The target was the UPF0102 protein HZ996_01660 from Flavobacteriales: MTHAQEFGRWGEDKATNFLARLGYEILERNWRGAEGEIDILARHENEMVVVEVKTRAEPVDGDEYIRDAQAHRLLDAAEFWMEKRNLEAELRCDLILVIGNSENYRIKHIQDAWRGGPQEL

The starting binder was an antibody Fv: VH: QVQLVQSGAEVKKPGASVKVSCKASGYIFSHYRISWVRQAPGQGLEWMGWILPRRGKTSYNQKLQGRVTMTTDTSTSTAYMELRSLRSDDTAVYYCARLDSQGKSNKAYWGQGTLVTVSS VL: DIVMTQSPDSLAVSLGERATINCKSSQSLFHDVIKKNILTWYQQKPGQPPKLLIYWASTIASGVPDRFSGSGSGTDFTLTISSLQAEDVAVYYCQSSQINSITFGQGTKLEIK

Backbone model:
Amino acid sequence: MTHAQEFGRWGEDKATNFLARLGYEILERNWRGAEGEIDILARHENEMVVVEVKTRAEPVDGDEYIRDAQAHRLLDAAEFWMEKRNLEAELRCDLILVIGNSENYRIKHIQDAWRGGPQEL
Amino acid sequence: QVQLVQSGAEVKKPGASVKVSCKASGYIFSHYRISWVRQAPGQGLEWMGWILPRRGKTSYNQKLQGRVTMTTDTSTSTAYMELRSLRSDDTAVYYCARLDSQGKSNKAYWGQGTLVTVSS
Amino acid sequence: DIVMTQSPDSLAVSLGERATINCKSSQSLFHDVIKKNILTWYQQKPGQPPKLLIYWASTIASGVPDRFSGSGSGTDFTLTISSLQAEDVAVYYCQSSQINSITFGQGTKLEIK
Repeated sequence: MTHAQEFGRWGEDKATNFLARLGYEILERNWRGAEGEIDILARHENEMVVVEVKTRAEPVDGDEYIRDAQAHRLLDAAEFWMEKRNLEAELRCDLILVIGNSENYRIKHIQDAWRGGPQEL
Repeated sequence: QVQLVQSGAEVKKPGASVKVSCKASGYIFSHYRISWVRQAPGQGLEWMGWILPRRGKTSYNQKLQGRVTMTTDTSTSTAYMELRSLRSDDTAVYYCARLDSQGKSNKAYWGQGTLVTVSS
Repeated sequence: DIVMTQSPDSLAVSLGERATINCKSSQSLFHDVIKKNILTWYQQKPGQPPKLLIYWASTIASGVPDRFSGSGSGTDFTLTISSLQAEDVAVYYCQSSQINSITFGQGTKLEIK
């Protein structure tokens, strides 16, 4: 495992613990479906939450959103996961930024970071 | 407020097709499945299938597979159900519905129904 | 597909008395992600679309009178009206929901005795 892979995994561990402490039920991590890949899939207050995690040593301009193409892939992957488990639920797409290192970091949780296609907005 | 408003009653001959519309308002149309449910006179409810507008993904009742097509027009927030090769036993009230039976919602939204009569 | 069987097919109950409608599914309706039994009860009056009464087997929908209750788990479910009112005359349906298939029971007609 490279240092970059270890750093990314550390960030995902921090994001997972953060969500769990907020009462999110963690259902999957690093889940790979035919439609795409999900960093964290969780359930909170009867919503299914697809979480993209970005881990950075320093803040990056443009990091605080999920692009439409990626959001669609994440939602498609989550819908596939739900279909296999006979689950029909509302989906929410969140972003977690983990900024810093193991000695000094902060977490920014952007709930509902993407809300649908252009034709609905 | 969520509303589902359906097209008007239709009279068809056997062998024809019918296409029923369902215009949705008051919510983000692309995010929710629309189910179609029919009810023959004096009979129970029969689920026909659903469509998810965001992807155009469908699931049909196997008994109707091959005769039914569900589509949407997201620019007008309208769902369509087309039933082909009509028979007299297709006479029914056809409903569109946004059903949330697995969620926490205490709400289910039904259109007003569209009577389709198939007679020679 | 899940088969949903209601009993009885019809029922006559005196005003103010208890009405009980049973629903049996061919498979367990317990969902291991949601942690609920995915069983829904509807009321339908002539010329109207169905109205949601109960979801998750026992949760009363908003605006539904508290004389309505649901119980049961797994494959056996019950709708109870504790004190029948005139406006409760209707056909009642149970519903199961698989993501790719929704199934209704055949309905139970409730009348005033």

Binder residues carry H: or L: for the heavy or light chain, and target residues have no prefix. Numbering is sequential along each chain. All structures and outcomes here were computed, and none was checked by experiment.

The site ran from an acidic helix bearing Asp76, Glu79 and Glu83 into the loop from Asn86 to Glu90. At the start, H:Arg54, H:Arg55 and H:Lys57 of CDR-H2 formed salt bridges with the helix. CDR-H1 and CDR-H3 met the loop around Glu88, while the light chain gathered around Asn86 and Leu87. Each variant was built on, and compared with, the best design so far, called the template.

## Variant 1: heavy-chain loops and CDR-L1

In simulations of the complex, the variant combining H:Ser30→Thr, H:Lys57→Ser, H:Gln102→Phe and L:His31→Leu was predicted to bind far less favorably than the template. It could not be placed reliably on the target. The mutations removed the charge paired with Glu83 and the polar side chains of H:Gln102 and L:His31, which had hydrogen-bonded to the target backbone between Arg85 and Glu88. These losses may have added up, but no single one could be blamed.

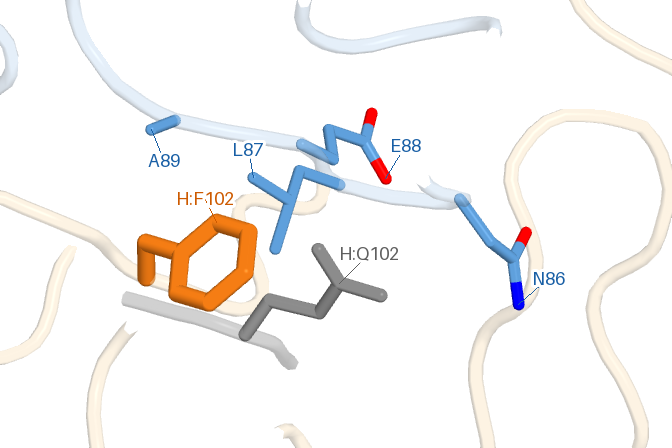
H:Gln102→Phe beside target Asn86 to Ala89, with the old side chain gray, the new one orange and target residues blue. These views use one predicted model apiece and draw its polar contacts as dashes; the description keeps to bonds found in a majority of the models.

## Variant 2: light-chain position 98

Per the model, L:Gln98→Glu probably did not alter affinity. Both side chains rested against Asn86 from CDR-L3, suggesting that this contact depended little on charge. New heavy-chain contacts with His72, Trp114 and Arg115 brought no net benefit, and the template stood.

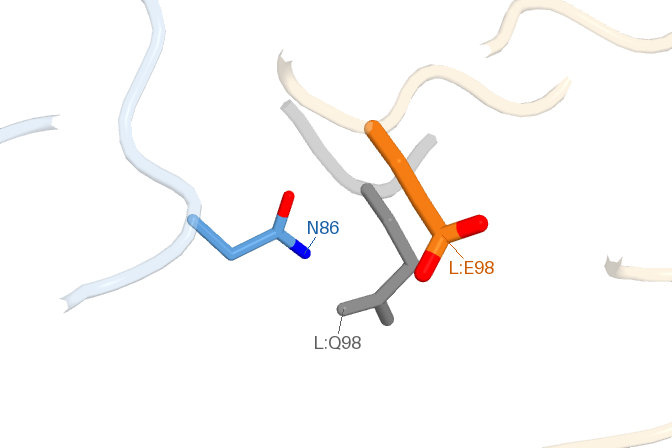
L:Gln98→Glu beside target Asn86.

## Variant 3: heavy-chain position 54

Engineered into the template, H:Arg54→Tyr was predicted to preserve binding. Arginine's salt bridges to Asp76 and Glu79 gave way to tyrosine lying against Leu75 on the same helix. Nonpolar contact may have compensated for the lost charge pairing. The mutation was not kept.

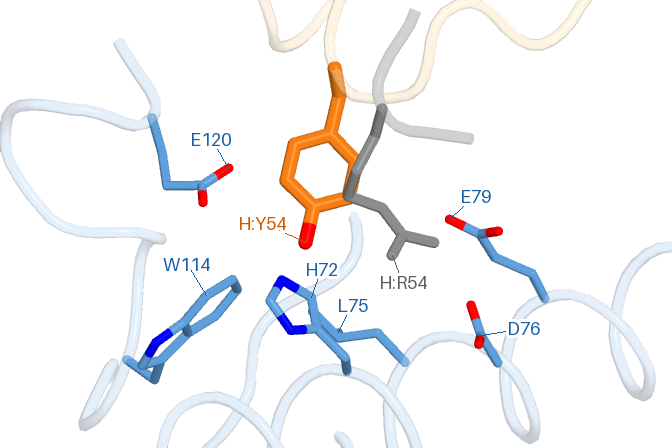
H:Arg54→Tyr with target residues including Leu75, Asp76 and Glu79.

## Variant 4: CDR-H3 and CDR-L1

Computed affinity following H:Gln102→Phe, H:Lys104→Ser, L:His31→Asn and L:Ile34→Phe was maintained. The binder shifted, and H:Phe102 and L:Asn31 lacked their predecessors' hydrogen bonds to the target backbone. L:Phe34 reached beyond Leu87 to Arg43, Met48 and Ala89, while H:Ser104 stayed peripheral. Broader packing possibly offset the polar losses. The template was retained.

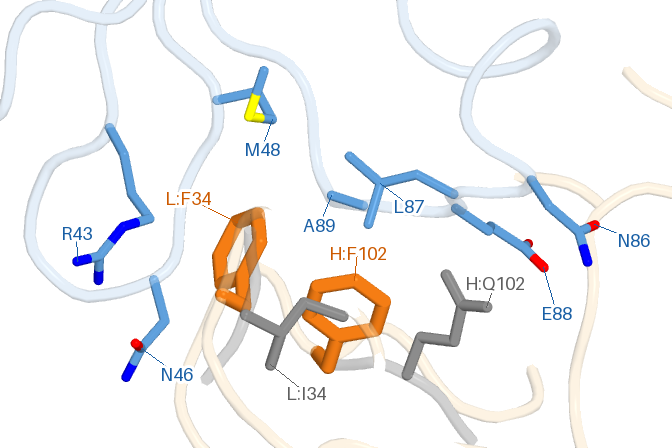
H:Gln102→Phe and L:Ile34→Phe with target residues including Arg43, Met48, Leu87 and Glu88.

## Variant 5: heavy-chain position 33

The H:Arg33→Glu variant's modelled engagement with the target faded sharply. The CDR-H1 arginine had lain against Glu88, and without it no dependable binding arrangement emerged. Repulsion between the new carboxylate and Glu88 was the likely cause, and arginine stayed.

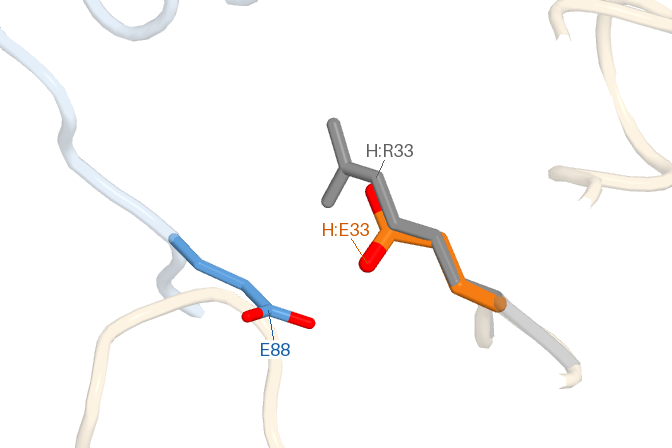
H:Arg33→Glu near target Glu88, with the variant superimposed on the template's pose.

## Variant 6: light-chain position 34

With L:Ile34→Val, predicted affinity rose. Isoleucine had pressed against Leu87, whereas valine, one carbon smaller, only grazed Leu87 and Arg43. Elsewhere, H:Arg54 gained contact with His72. Trimming CDR-L1 may have let the Fv settle better, although the local contacts did not explain the gain. This variant became the template.

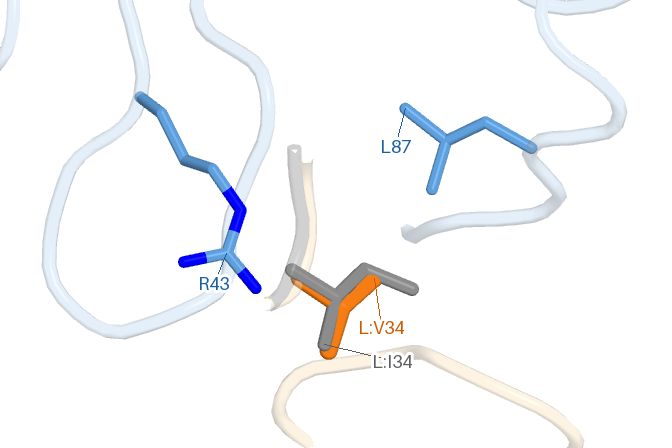
L:Ile34→Val beside target Arg43 and Leu87.

## Variant 7: heavy-chain position 103

In simulations, the H:Gly103→Ser variant was predicted to bind less favorably than the template. Glycine had skimmed Asn46 and Glu88 to Glu90, but serine held no lasting contact. Although H:Tyr32 gained a hydrogen bond to Glu90, H:Asp100 came near the like-charged Glu88, and CDR-H2 lost contacts with Glu35, His72 and Leu75. Adding a side chain may have disturbed how CDR-H3 sat. Glycine was retained.

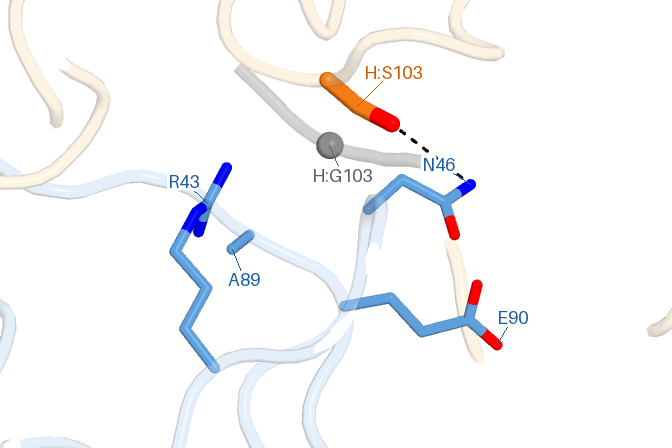
H:Gly103→Ser among target Arg43, Asn46, Ala89 and Glu90.

## Variant 8: heavy-chain position 31

According to the model, H:His31→Arg probably boosted affinity by a large margin. Histidine had leaned on Trp114, whereas arginine formed a salt bridge with Asp112. Its length and positive charge apparently gave CDR-H1 access to that carboxylate. H:Arg54 took up contact with Trp114, while H:Arg55 lost a salt bridge to Glu35. The mutation was carried forward.

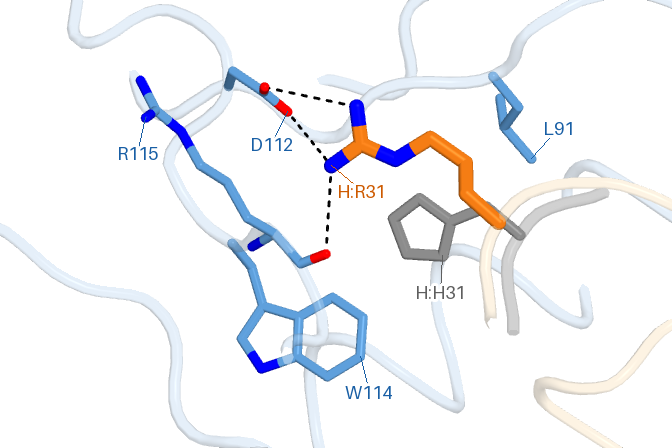
H:His31→Arg with target Leu91, Asp112, Trp114 and Arg115.

## Variant 9: light-chain position 31

Introduced alone into the template, L:His31→Asn preserved predicted binding. Asparagine kept the hydrogen bonds to the Arg85 and Asn86 backbone but gave up contact with Leu87, so a small amide seemed an adequate substitute for the ring. L:Val33 gained contact with Arg85, and L:Lys35 lost its salt bridge to Glu25. The template was unchanged.

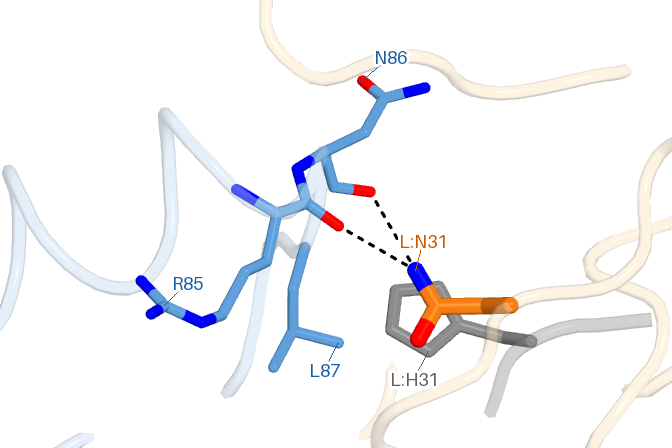
L:His31→Asn beside target Arg85, Asn86 and Leu87.

## Variant 10: CDR-H3 and light-chain loops

Following H:Gln102→Phe, H:Gly103→Ser, L:Val34→Ile and L:Gln98→Phe, computed affinity decreased greatly. H:Phe102 lay against Asn46 and Ala89, abandoning glutamine's hydrogen bonds with Arg43 and Glu88. H:Ser103 hydrogen-bonded to Glu90, L:Ile34 returned to Leu87, and L:Phe98 stayed on Asn86. H:Ser103 and L:Ile34 had each been the poorer option in single comparisons, so the phenylalanines could not be assigned the loss. The set was discarded.

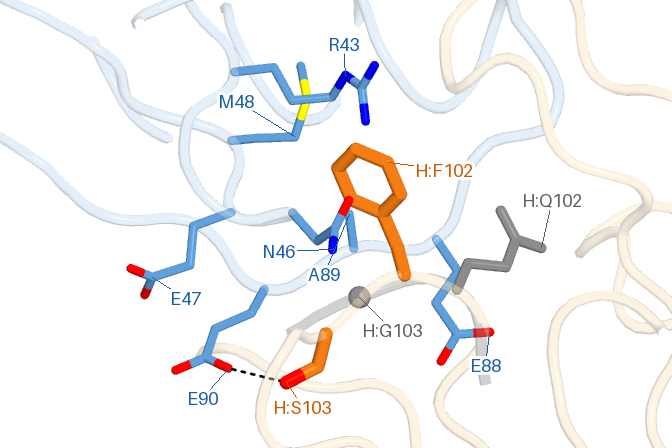
H:Gln102→Phe and H:Gly103→Ser with target residues including Arg43, Asn46 and Glu88 to Glu90.

## Variant 11: heavy-chain position 105

The H:Ser105→Arg variant's predicted engagement remained steady. Serine had hydrogen-bonded to Glu90 through both backbone and side chain, while arginine only brushed it. General attraction to the acidic surface may have balanced the lost bonds, but no salt bridge formed. The mutation was not adopted.

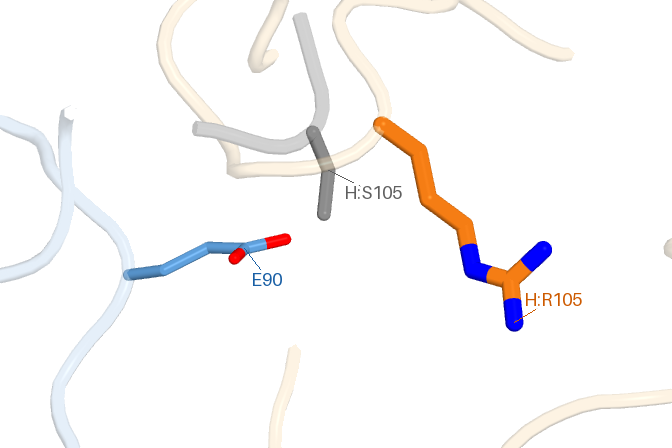
H:Ser105→Arg beside target Glu90.

## Variant 12: mutations across both chains

With H:Ser30→Thr, H:Ser105→Asp, L:His31→Asn and L:Ile60→Arg, modelled affinity rose. H:Ser30 had only grazed Arg115 and Gly116, whereas threonine lay against Glu120 and hydrogen-bonded to it. H:Asp105 kept just the backbone hydrogen bond to Glu90, L:Asn31 behaved as it had alone, and L:60 in CDR-L2 made no persistent contact before or after. H:Ile28 lost contact with Arg115. The Glu120 bond was the most visible addition, but this comparison could not apportion credit. All four mutations entered the template.

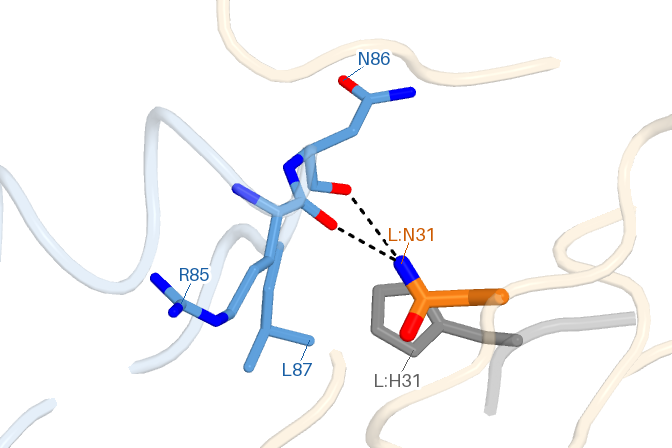
L:His31→Asn with target Arg85, Asn86 and Leu87.

## Variant 13: light-chain position 34

In the simulated complex, the L:Val34→Leu variant was computed to bind less favorably than the template. Valine by now rested on Arg43, and leucine exchanged that contact for Leu87. A new salt bridge from H:Lys104 to Glu45 did not make up the difference. Leucine thus resembled isoleucine, suggesting that the smaller valine fitted best among these aliphatic residues; phenylalanine had been tolerated only alongside other mutations and in a shifted pose. Valine stayed.

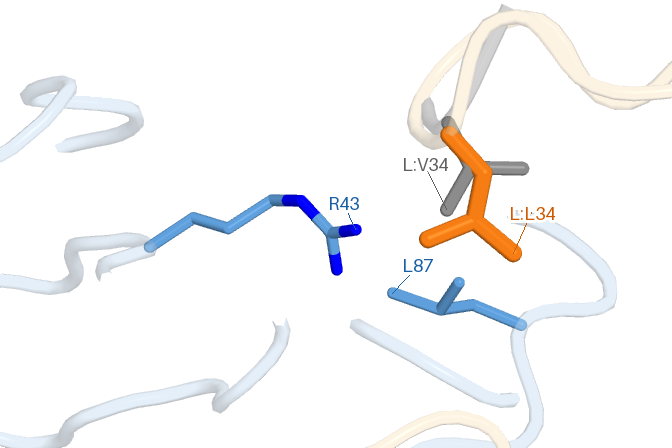
L:Val34→Leu beside target Arg43 and Leu87.

## Variant 14: heavy-chain position 30

Per the model, H:Thr30→Val probably left affinity unaltered. Replacing the hydroxyl with a methyl group removed the Glu120 interaction, leaving faint contact with Arg115 and Gly116. Elsewhere, H:Ile28 met Arg115, H:Gln102 met Ala89, and H:Lys104 traded its backbone bond with Asn46 for a salt bridge to Glu45. The Glu120 bond therefore appeared either minor or replaceable. The template kept threonine.

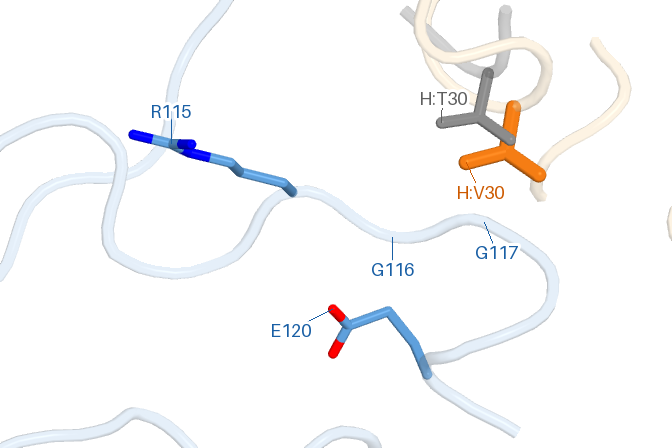
H:Thr30→Val near target Arg115, Gly116, Gly117 and Glu120.

## Variant 15: light-chain position 100

Built into the template, L:Asn100→Lys was predicted to loosen binding. The CDR-L3 asparagine had hydrogen-bonded to Glu83, but lysine found no stable partner despite its complementary charge. The short amide probably suited the distance better. H:Ile28 regained contact with Arg115 without rescuing the variant, which was dropped.

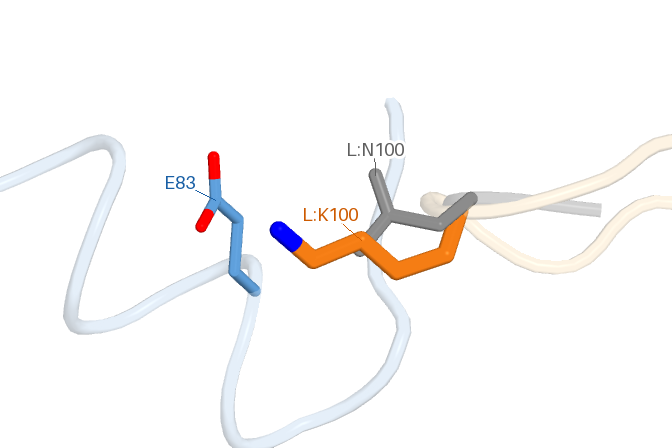
L:Asn100→Lys beside target Glu83.

## Variant 16: heavy-chain position 52

Expected affinity following H:Leu52→His was maintained at the template's level. Both residues made only glancing contact with Glu79. H:Arg55 lost its salt bridge to that glutamate at no evident cost, perhaps because CDR-H2 had other charge pairs with the helix. Leucine was retained.

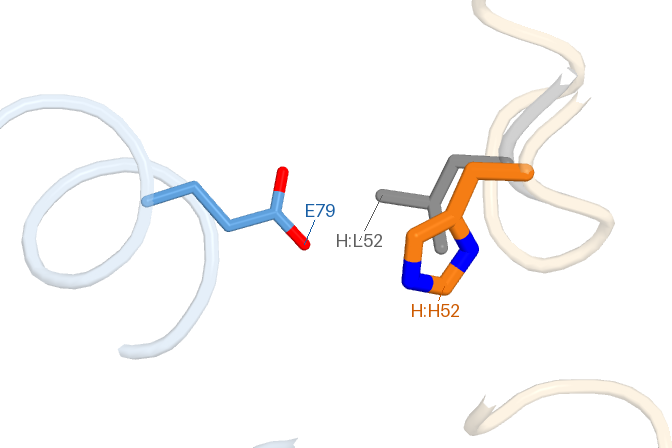
H:Leu52→His beside target Glu79.

## The resulting design and the target's preferences

The best design overall was variant 12: VH: QVQLVQSGAEVKKPGASVKVSCKASGYIFTRYRISWVRQAPGQGLEWMGWILPRRGKTSYNQKLQGRVTMTTDTSTSTAYMELRSLRSDDTAVYYCARLDSQGKDNKAYWGQGTLVTVSS VL: DIVMTQSPDSLAVSLGERATINCKSSQSLFNDVVKKNILTWYQQKPGQPPKLLIYWASTRASGVPDRFSGSGSGTDFTLTISSLQAEDVAVYYCQSSQINSITFGQGTKLEIK

It carried H:Ser30→Thr, H:His31→Arg, H:Ser105→Asp, L:His31→Asn, L:Ile34→Val and L:Ile60→Arg. Its interface was modelled with confidence, and it was predicted to bind far better than the starting Fv.

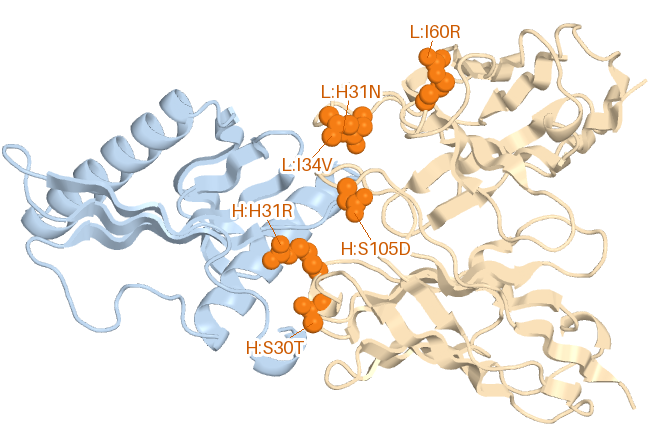
The whole final complex, with the target pale blue, the binder pale orange and side chains that differ from the start as orange spheres.

The predictions favored positive side chains placed where they could reach the target's carboxylates. The strongest evidence was for H:Arg31 at Asp112 and H:Arg33 at Glu88. H:Arg54, H:Arg55 and H:Lys57 held the acidic helix, although tyrosine served about as well at H:54, and H:Lys104 paired with Glu47.

Along the stretch from Glu83 to Glu90, the favored designs used hydrogen-bonding residues: asparagine at L:100, histidine or asparagine at L:31, and glutamine at H:102, though the last was never varied alone. Small residues were preferred nearby, with glycine at H:103 and valine at L:34. Positions H:30, H:52, H:105 and L:98 each tolerated the single substitution tried.

The predictions argued against an acid at H:33, serine at H:103, leucine or isoleucine at L:34, and stripping polar contacts from the helix and loop together. Nor did they reward positive charge everywhere: arginine at H:105 added nothing, and lysine at L:100 did worse than the neutral amide it replaced.